# Varying a nanobody against a DUF2325 domain-containing protein

Our target is a DUF2325 domain-containing protein from Bacillales: MKTVAIIGGSQTETFKKMGEKRGLIIEHHNGKTGGGSVEHYFQRIINKADVIIILKGAISHSSMWAVRELAEKKGKKIDYHDGFGASGALEKALQLSLPMPRKVSMTKAVE

Our starting nanobody, numbered sequentially along its chain, is: QWQLVESGGGLVQAGGSLRLSCTASGFTNEIDVMGWYRQTAGNEREWVALILLSGNAKYADSVKGRFTISRDNAKNTVYLQMNSLKPEDTAVYYCTAYTFTRYRGLEQYWGQGTPVTVSS

Here is the predicted structure of the unmutated complex.
């Protein structure tokens, strides 16, 4: 995971700064639309992301549905955060990125 | 040079308990996730438990209610308390750590493993 999309909220610089401390690229959008196709508006952000986090309280229901539909169509990992805080959103992204499968590739330490 | 050093493995009877420890050293970045995987002969490694820097923990269904993961962030040490052990818990237990690197994103690191044998 290198690129996290955060959709919702207004604290773009806070999100980017927190991502930089962790070596992550943050793509942020506040979730507000001015009209036009919702799908075309979010498609670029969704394409760039390895993981997508929606801030539920900071996005319209229609935008949230469209982002979810596009993410599923493109096979992107997506989850939701109930708060507005950057650290909570990044923790959700981290949890979503962790492998939970039985089949995990192994890399041993080399001194 | 980074290291992950496990301890606490051994032989125990079914129904018994063991406590595994793993200490991380030599990492230049914060260790966002620590935890444990296990491997039985002839099988792939399987997830057991993971704990985030926040203290939020996740468990495989097979160990929920029996195993407890915790971490001491000041010591970069993760613990696995294994209670009500069963013969099917017999495996080599591997410490793991996840950290971000600037250009590779989230990377996973492994200890050497500590054997646990649960006898009937």
């Amino acid at each position: 995971m290198k690129t996290v999309a955060i959709i919702g909220g207004s604290q773009t610089e806070t999100f980017k700064k927190m991502g930089e401390k962790r070596g992550l690229i943050i793509e942020h959008h506040n979730g507000k639309t001015g009209g036009g196709s919702v799908e075309h508006y979010f498609q670029r952000i969704i394409n760039k992301a390895d993981v997508i986090i929606i801030l539920k309280g900071a996005i319209s229901h229609s935008s949230m549905w469209a982002v979810r539909e596009l993410a599923e169509k493109k096979g992107k990992k997506i989850d939701y955060h109930d708060g507005f805080g950057a650290s909570g959103a990044l923790e959700k992204a981290l949890q979503l990125s962790l492998p939970m499968p039985r089949k995990v590739s192994m890399t041993k330490a080399v001194e | 040079q980074w290291q992950l050093v496990e301890s606490g493995g051994g032989l125990v009877q079914a129904g018994g308990s063991l406590r595994l420890s793993c200490t991380a050293s030599g990492f230049t970045n914060e260790i966002d996730v620590m935890g444990w995987y296990r491997q039985t002969a002839g099988n792939e490694r399987e997830w057991v438990a993971l704990i985030l820097l926040s203290g939020n923990a996740k468990y495989a269904d097979s160990v929920k209610g029996r195993f407890t993961i915790s971490r001491d962030n000041a010591k970069n040490t993760v613990y696995l308390q294994m209670n009500s052990l069963k013969p099917e818990d017999t495996a080599v237990y591997y410490c793991t750590a996840y950290t971000f690197t600037r250009y590779r994103g989230l990377e996973q690191y492994w200890g050497q493993g500590t054997p646990v044998t649960v006898s009937s």

All structures and binding changes here are computed predictions, unconfirmed by measurement.

## K58L+F100R

We begin with binder K58 in CDR2 and F100 in CDR3, whose contacts are unknown because the starting nanobody cannot be placed reliably. Swap in K58L+F100R and we get a weaker predicted binder. Its placement is also uncertain, so contacts offer no explanation.

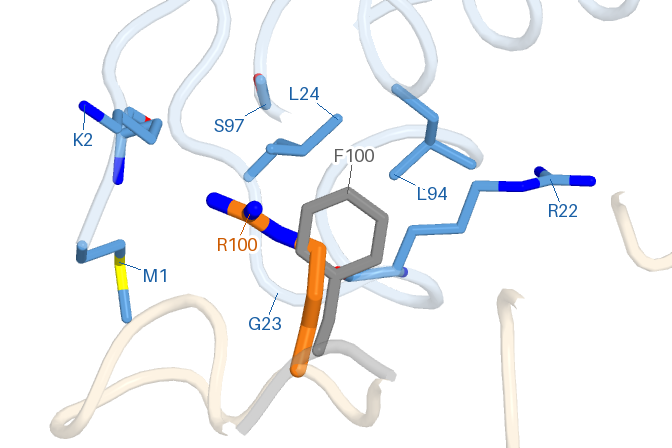
F100R near target M1, R22, L24 and L94, with the old side chain gray, the new one orange and the target blue. In every panel, a dashed line is a polar contact in that particular model; only those that persist from model to model count as bonds in the text.

## G105N

Back on the starting sequence, we take CDR3's G105, whose partners are likewise unknown. If it becomes asparagine, binding is expected to suffer. No dependable pose emerges to tell us why.

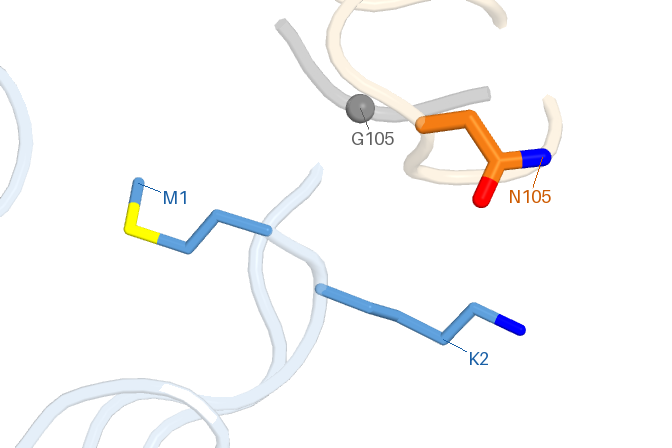
G105N beside target M1 and K2.

## Y103G

Next we remove the side chain of Y103, another CDR3 residue with unknown contacts. On evaluation, this design is predicted to bind more strongly, and it becomes the current lead. We now have a credible pose, with G103 just grazing target K2. Glycine may relieve crowding or let the loop bend more favorably.

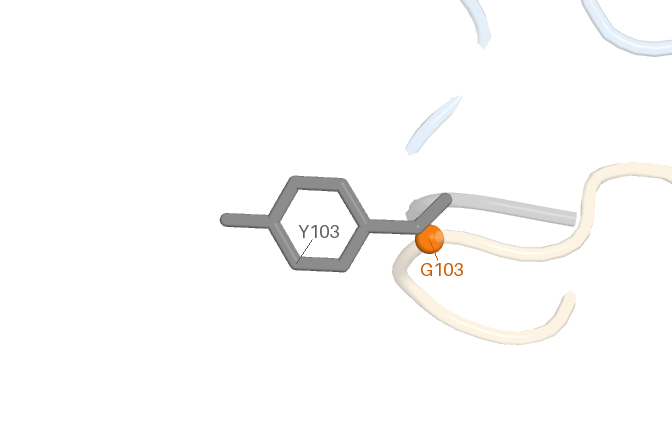
Y103G, with the old binder laid onto the new pose and no target residue close enough to draw.

## L106I

In the current lead, CDR3's L106 rests against target M1 and L94, and its backbone hydrogen-bonds to that of M1. Note what isoleucine does: predicted binding goes down. The pose becomes uncertain, perhaps because branching next to the backbone fits poorly here.

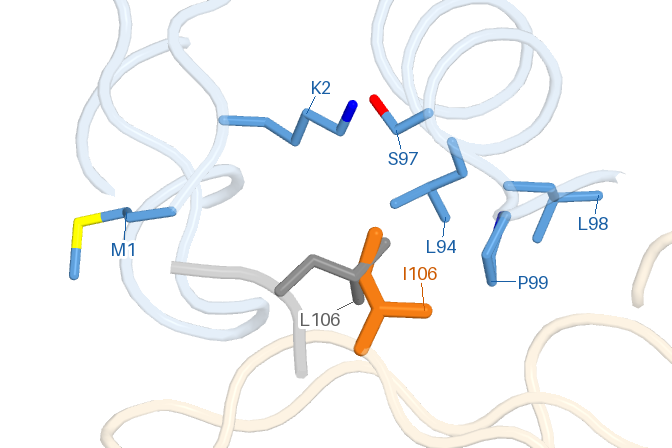
L106I among target M1, L94 and L98.

## L106R

Now the same leucine, lying against target M1 and L94, becomes arginine. We flag a large predicted loss of affinity, with no trustworthy pose. A charged side chain probably suits this greasy surface badly, and L106 stays.

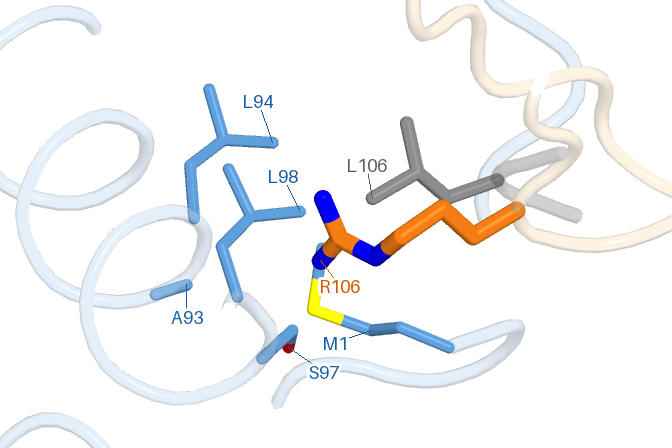
L106R laid onto the earlier pose, near target M1, L94 and L98.

## L52P+F100A

Binder L52, in CDR2, leans on target E91, while binder F100 nestles among target M1, R22, L24 and L94. Put in L52P+F100A and the modelled binder ends up far weaker, without a clear placement. Proline may distort CDR2 and alanine may leave a hollow, but we cannot separate their effects.

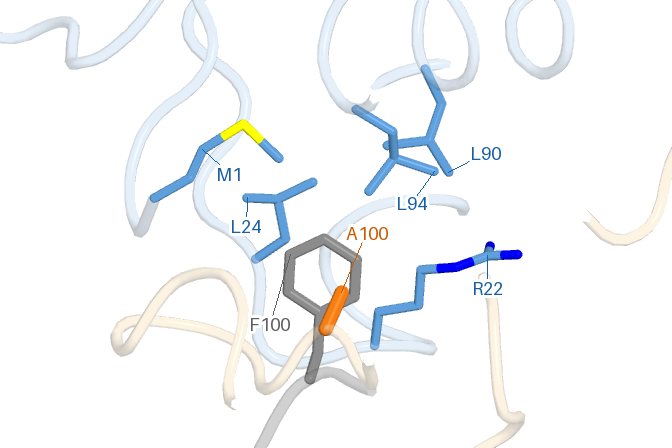
F100A laid onto the earlier pose, among target M1, R22, L24, L90 and L94.

## N29D+L52F

CDR1's N29 only brushes target K21 and R22, and binder L52 contacts target E91. If we make N29D+L52F, binding is expected to improve, so both changes enter the current lead.

D29 merely skims target K21, whereas F52 reaches target E91, Q95 and L98. The ring's broader packing is a plausible reason, though aspartate could also complement the nearby positive charges. Neither change is tested alone.

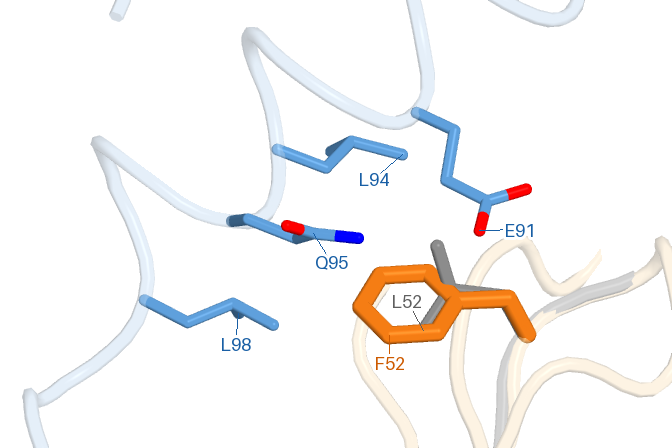
L52F with target E91, L94, Q95 and L98, the old binder laid onto the new pose.

## Y98S

The binder's Y98, in CDR3, lies against the target's L98 and P99. Evaluated with serine there, the design is predicted to bind about as strongly as the current lead, which we keep.

S98 hardly reaches target L98. Binder E30 loses its salt bridge to target R22, and binder D32 and W47 lose packing on target L94 and P101, respectively. New packing between binder V33 and target L94 may partly compensate.

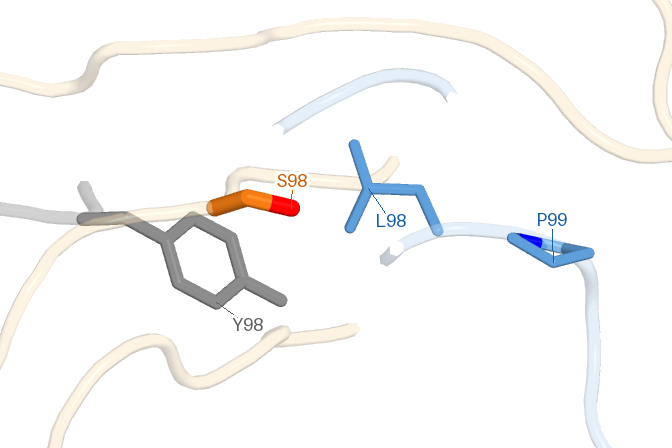
Y98S beside target L98 and P99.

## L106F

We return to binder L106, which now contacts just target L94. With phenylalanine, we note a drop in predicted binding. The ring touches both L94 and L98 of the target, so the contacts do not explain the loss. Touching more residues need not mean fitting better.

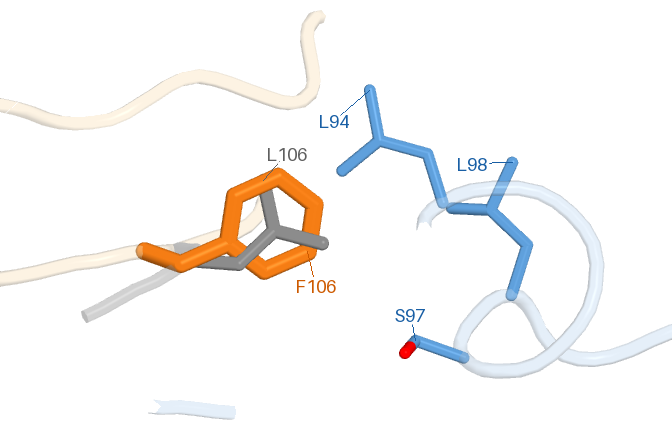
L106F beside target L94, S97 and L98.

## Y98T+F100L

Here we change two CDR3 rings: Y98, against target L98 and P99, and F100, among target M1, R22, L24, L90 and L94. The prediction flags a large affinity loss, and the pose is unresolved. Since serine is tolerated at binder position 98, we might suspect F100L, but this pair cannot establish that.

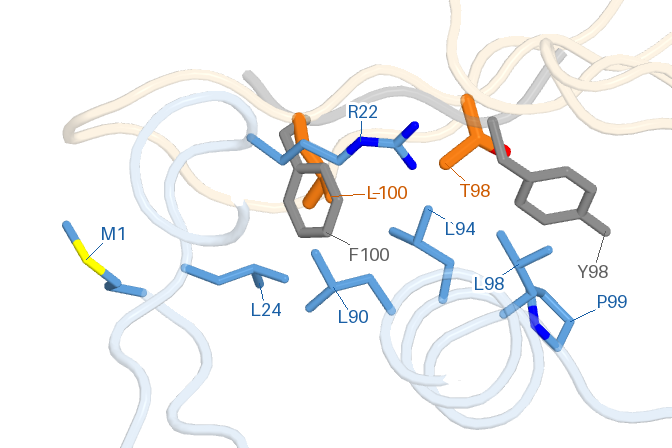
Y98T+F100L with target M1, R22, L24, L90, L94, L98 and P99.

## F52N

Binder F52 spans target E91, Q95 and L98. Swap in asparagine and we have a far weaker predicted binder that cannot be placed with confidence. A small polar amide probably cannot replace the ring's broad contact with the target helix.

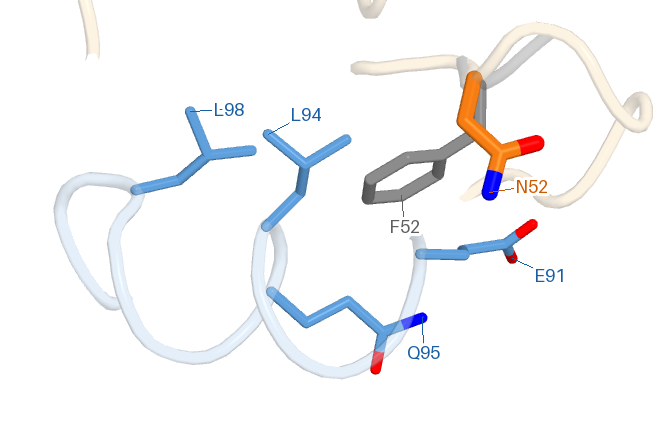
F52N laid onto the earlier pose, near target E91, L94, Q95 and L98.

## D32K+S54R

CDR1's D32 forms a salt bridge with target R22 and touches target L94, while CDR2's S54 hydrogen-bonds to target E91. If we make D32K+S54R, binding is expected to be severely compromised. No reliable pose remains. Lysine might repel target R22, and arginine might be too bulky for the serine's place; either or both could matter.

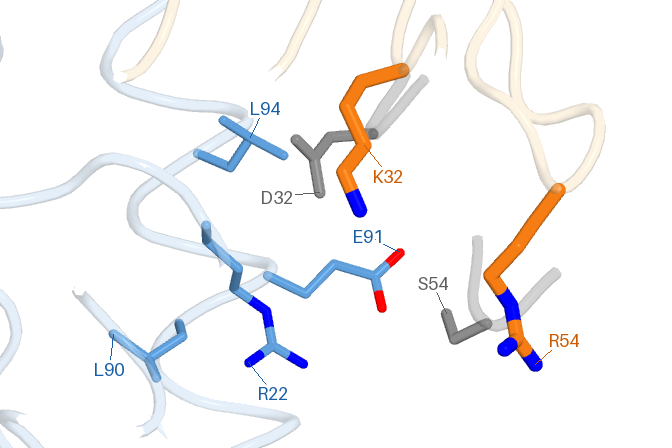
D32K+S54R near target R22, L90, E91 and L94.

## F100D

This time binder F100 changes alone, from its seat among target M1, R22, L24, L90 and L94. Evaluation predicts weaker binding than the current lead.

D100 makes only glancing contact with target K21, and the pose shifts. Binder W47 moves from target P101 to P99, and binder L50 gains target L98 and P99. Meanwhile, binder E30 loses its salt bridge and F52 leaves target L98. The largely hydrophobic pocket seems ill suited to a short, charged side chain.

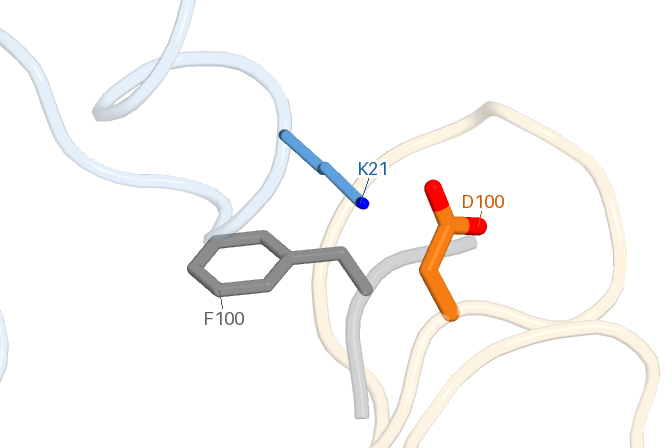
F100D near target K21, the old binder laid onto the new pose.

## Y98K+L106V

Binder Y98 covers target L98 and P99, and binder L106 meets target L94. Note the effect of Y98K+L106V: computed binding falls sharply. Without a dependable pose, we can only suggest that added charge, a shorter branched side chain, or both spoil the nonpolar packing.

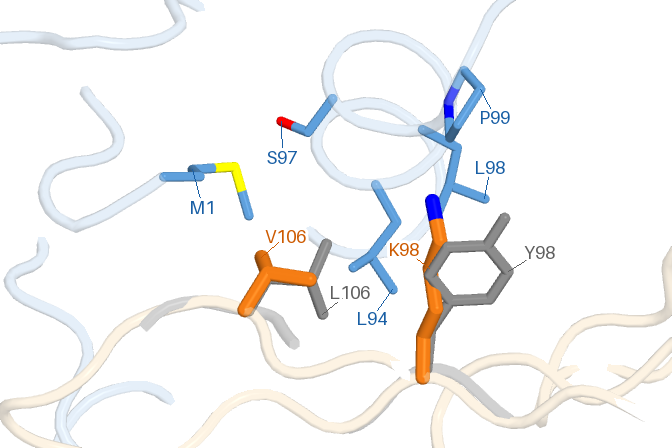
Y98K+L106V laid onto the earlier pose, near target L94, L98 and P99.

## N56K

In CDR2, N56 hydrogen-bonds to target E91. For lysine here, we flag a large predicted affinity gain, and this design becomes the current lead.

K56 lies along target Q95 in a shifted pose. Binder W47 trades target P101 for P99, binder L50 picks up target L98 and P99, and binder E30 and D32 lose their salt bridges to target R22. The new packing may help, but similar contacts accompany the loss with F100D. It may pay off only while the other hydrophobic contacts hold.

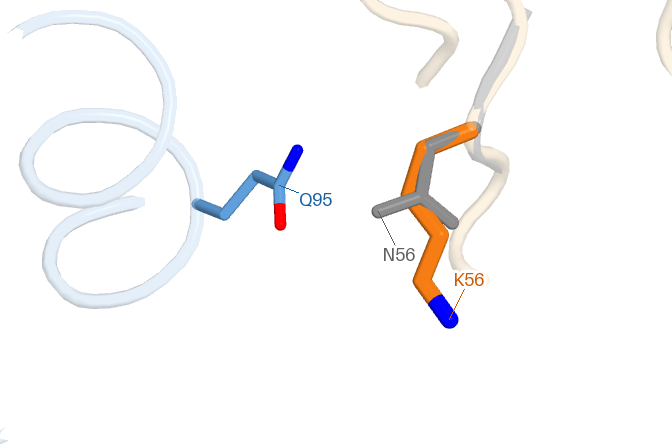
N56K beside target Q95, the old binder laid onto the new pose.

## Y98F+G103K

Binder Y98 now rests on target L98, while binder G103 lightly brushes target E20 through G23. Bring in Y98F+G103K and the predicted binder ends up far weaker.

F98 contacts target L98 and P99, but the binder's K103 finds no lasting partner. The pose shifts, restoring both salt bridges to target R22 and undoing the packing that binder W47 and L50 just gained. Losing glycine may constrain the loop, which would fit Y103G, although neither change is isolated here.

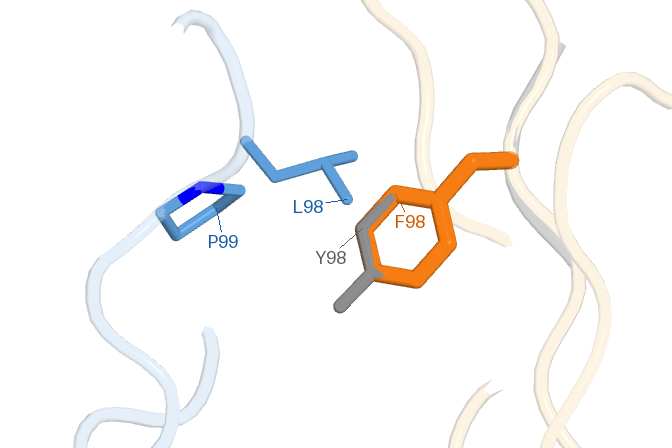
Y98F beside target L98 and P99, the old binder laid onto the new pose.

## What this target wants from a binder

The best design overall carries N29D+L52F+N56K+Y103G: QWQLVESGGGLVQAGGSLRLSCTASGFTDEIDVMGWYRQTAGNEREWVALIFLSGKAKYADSVKGRFTISRDNAKNTVYLQMNSLKPEDTAVYYCTAYTFTRGRGLEQYWGQGTPVTVSS

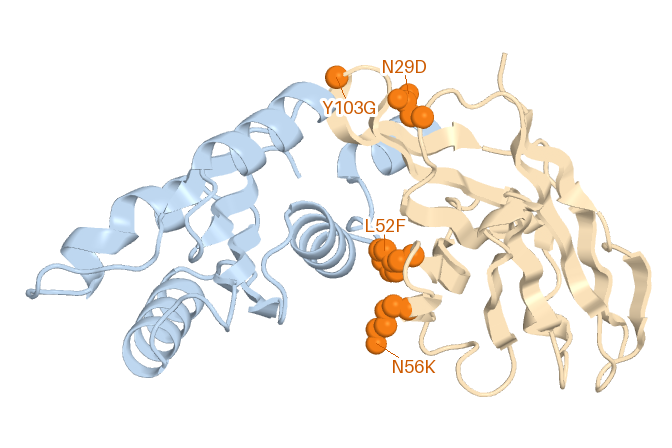
The final complex, with the target pale blue, the binder pale orange and side chains that differ from the start as orange spheres.

This design is predicted to bind far better than the start, with moderate confidence in its interface.

The predictions favor hydrophobic cover around target L94 and L98. That means an aromatic ring at binder position 100, among target M1, R22, L24, L90 and L94, and another at 52, across target E91, L94 and Q95. At binder position 106, leucine is preferred over isoleucine, phenylalanine and arginine. Binder D32, V33, W47, L50 and Y98 extend the packing along target L94, L98 and P99, though position 98 also tolerates serine.

Around that core, the predictions favor glycine at binder position 103 and lysine at 56, the latter against target Q95. Binder S54 hydrogen-bonds to target E91, binder K58 to the backbone of target Q95 and L98, and the binder's framework E44 rests against target R102.

They argue against small or polar replacements for binder F52 and F100, and against charge at 100 or 106. Salt bridges to target R22 appear dispensable, since the best predicted binder does without them.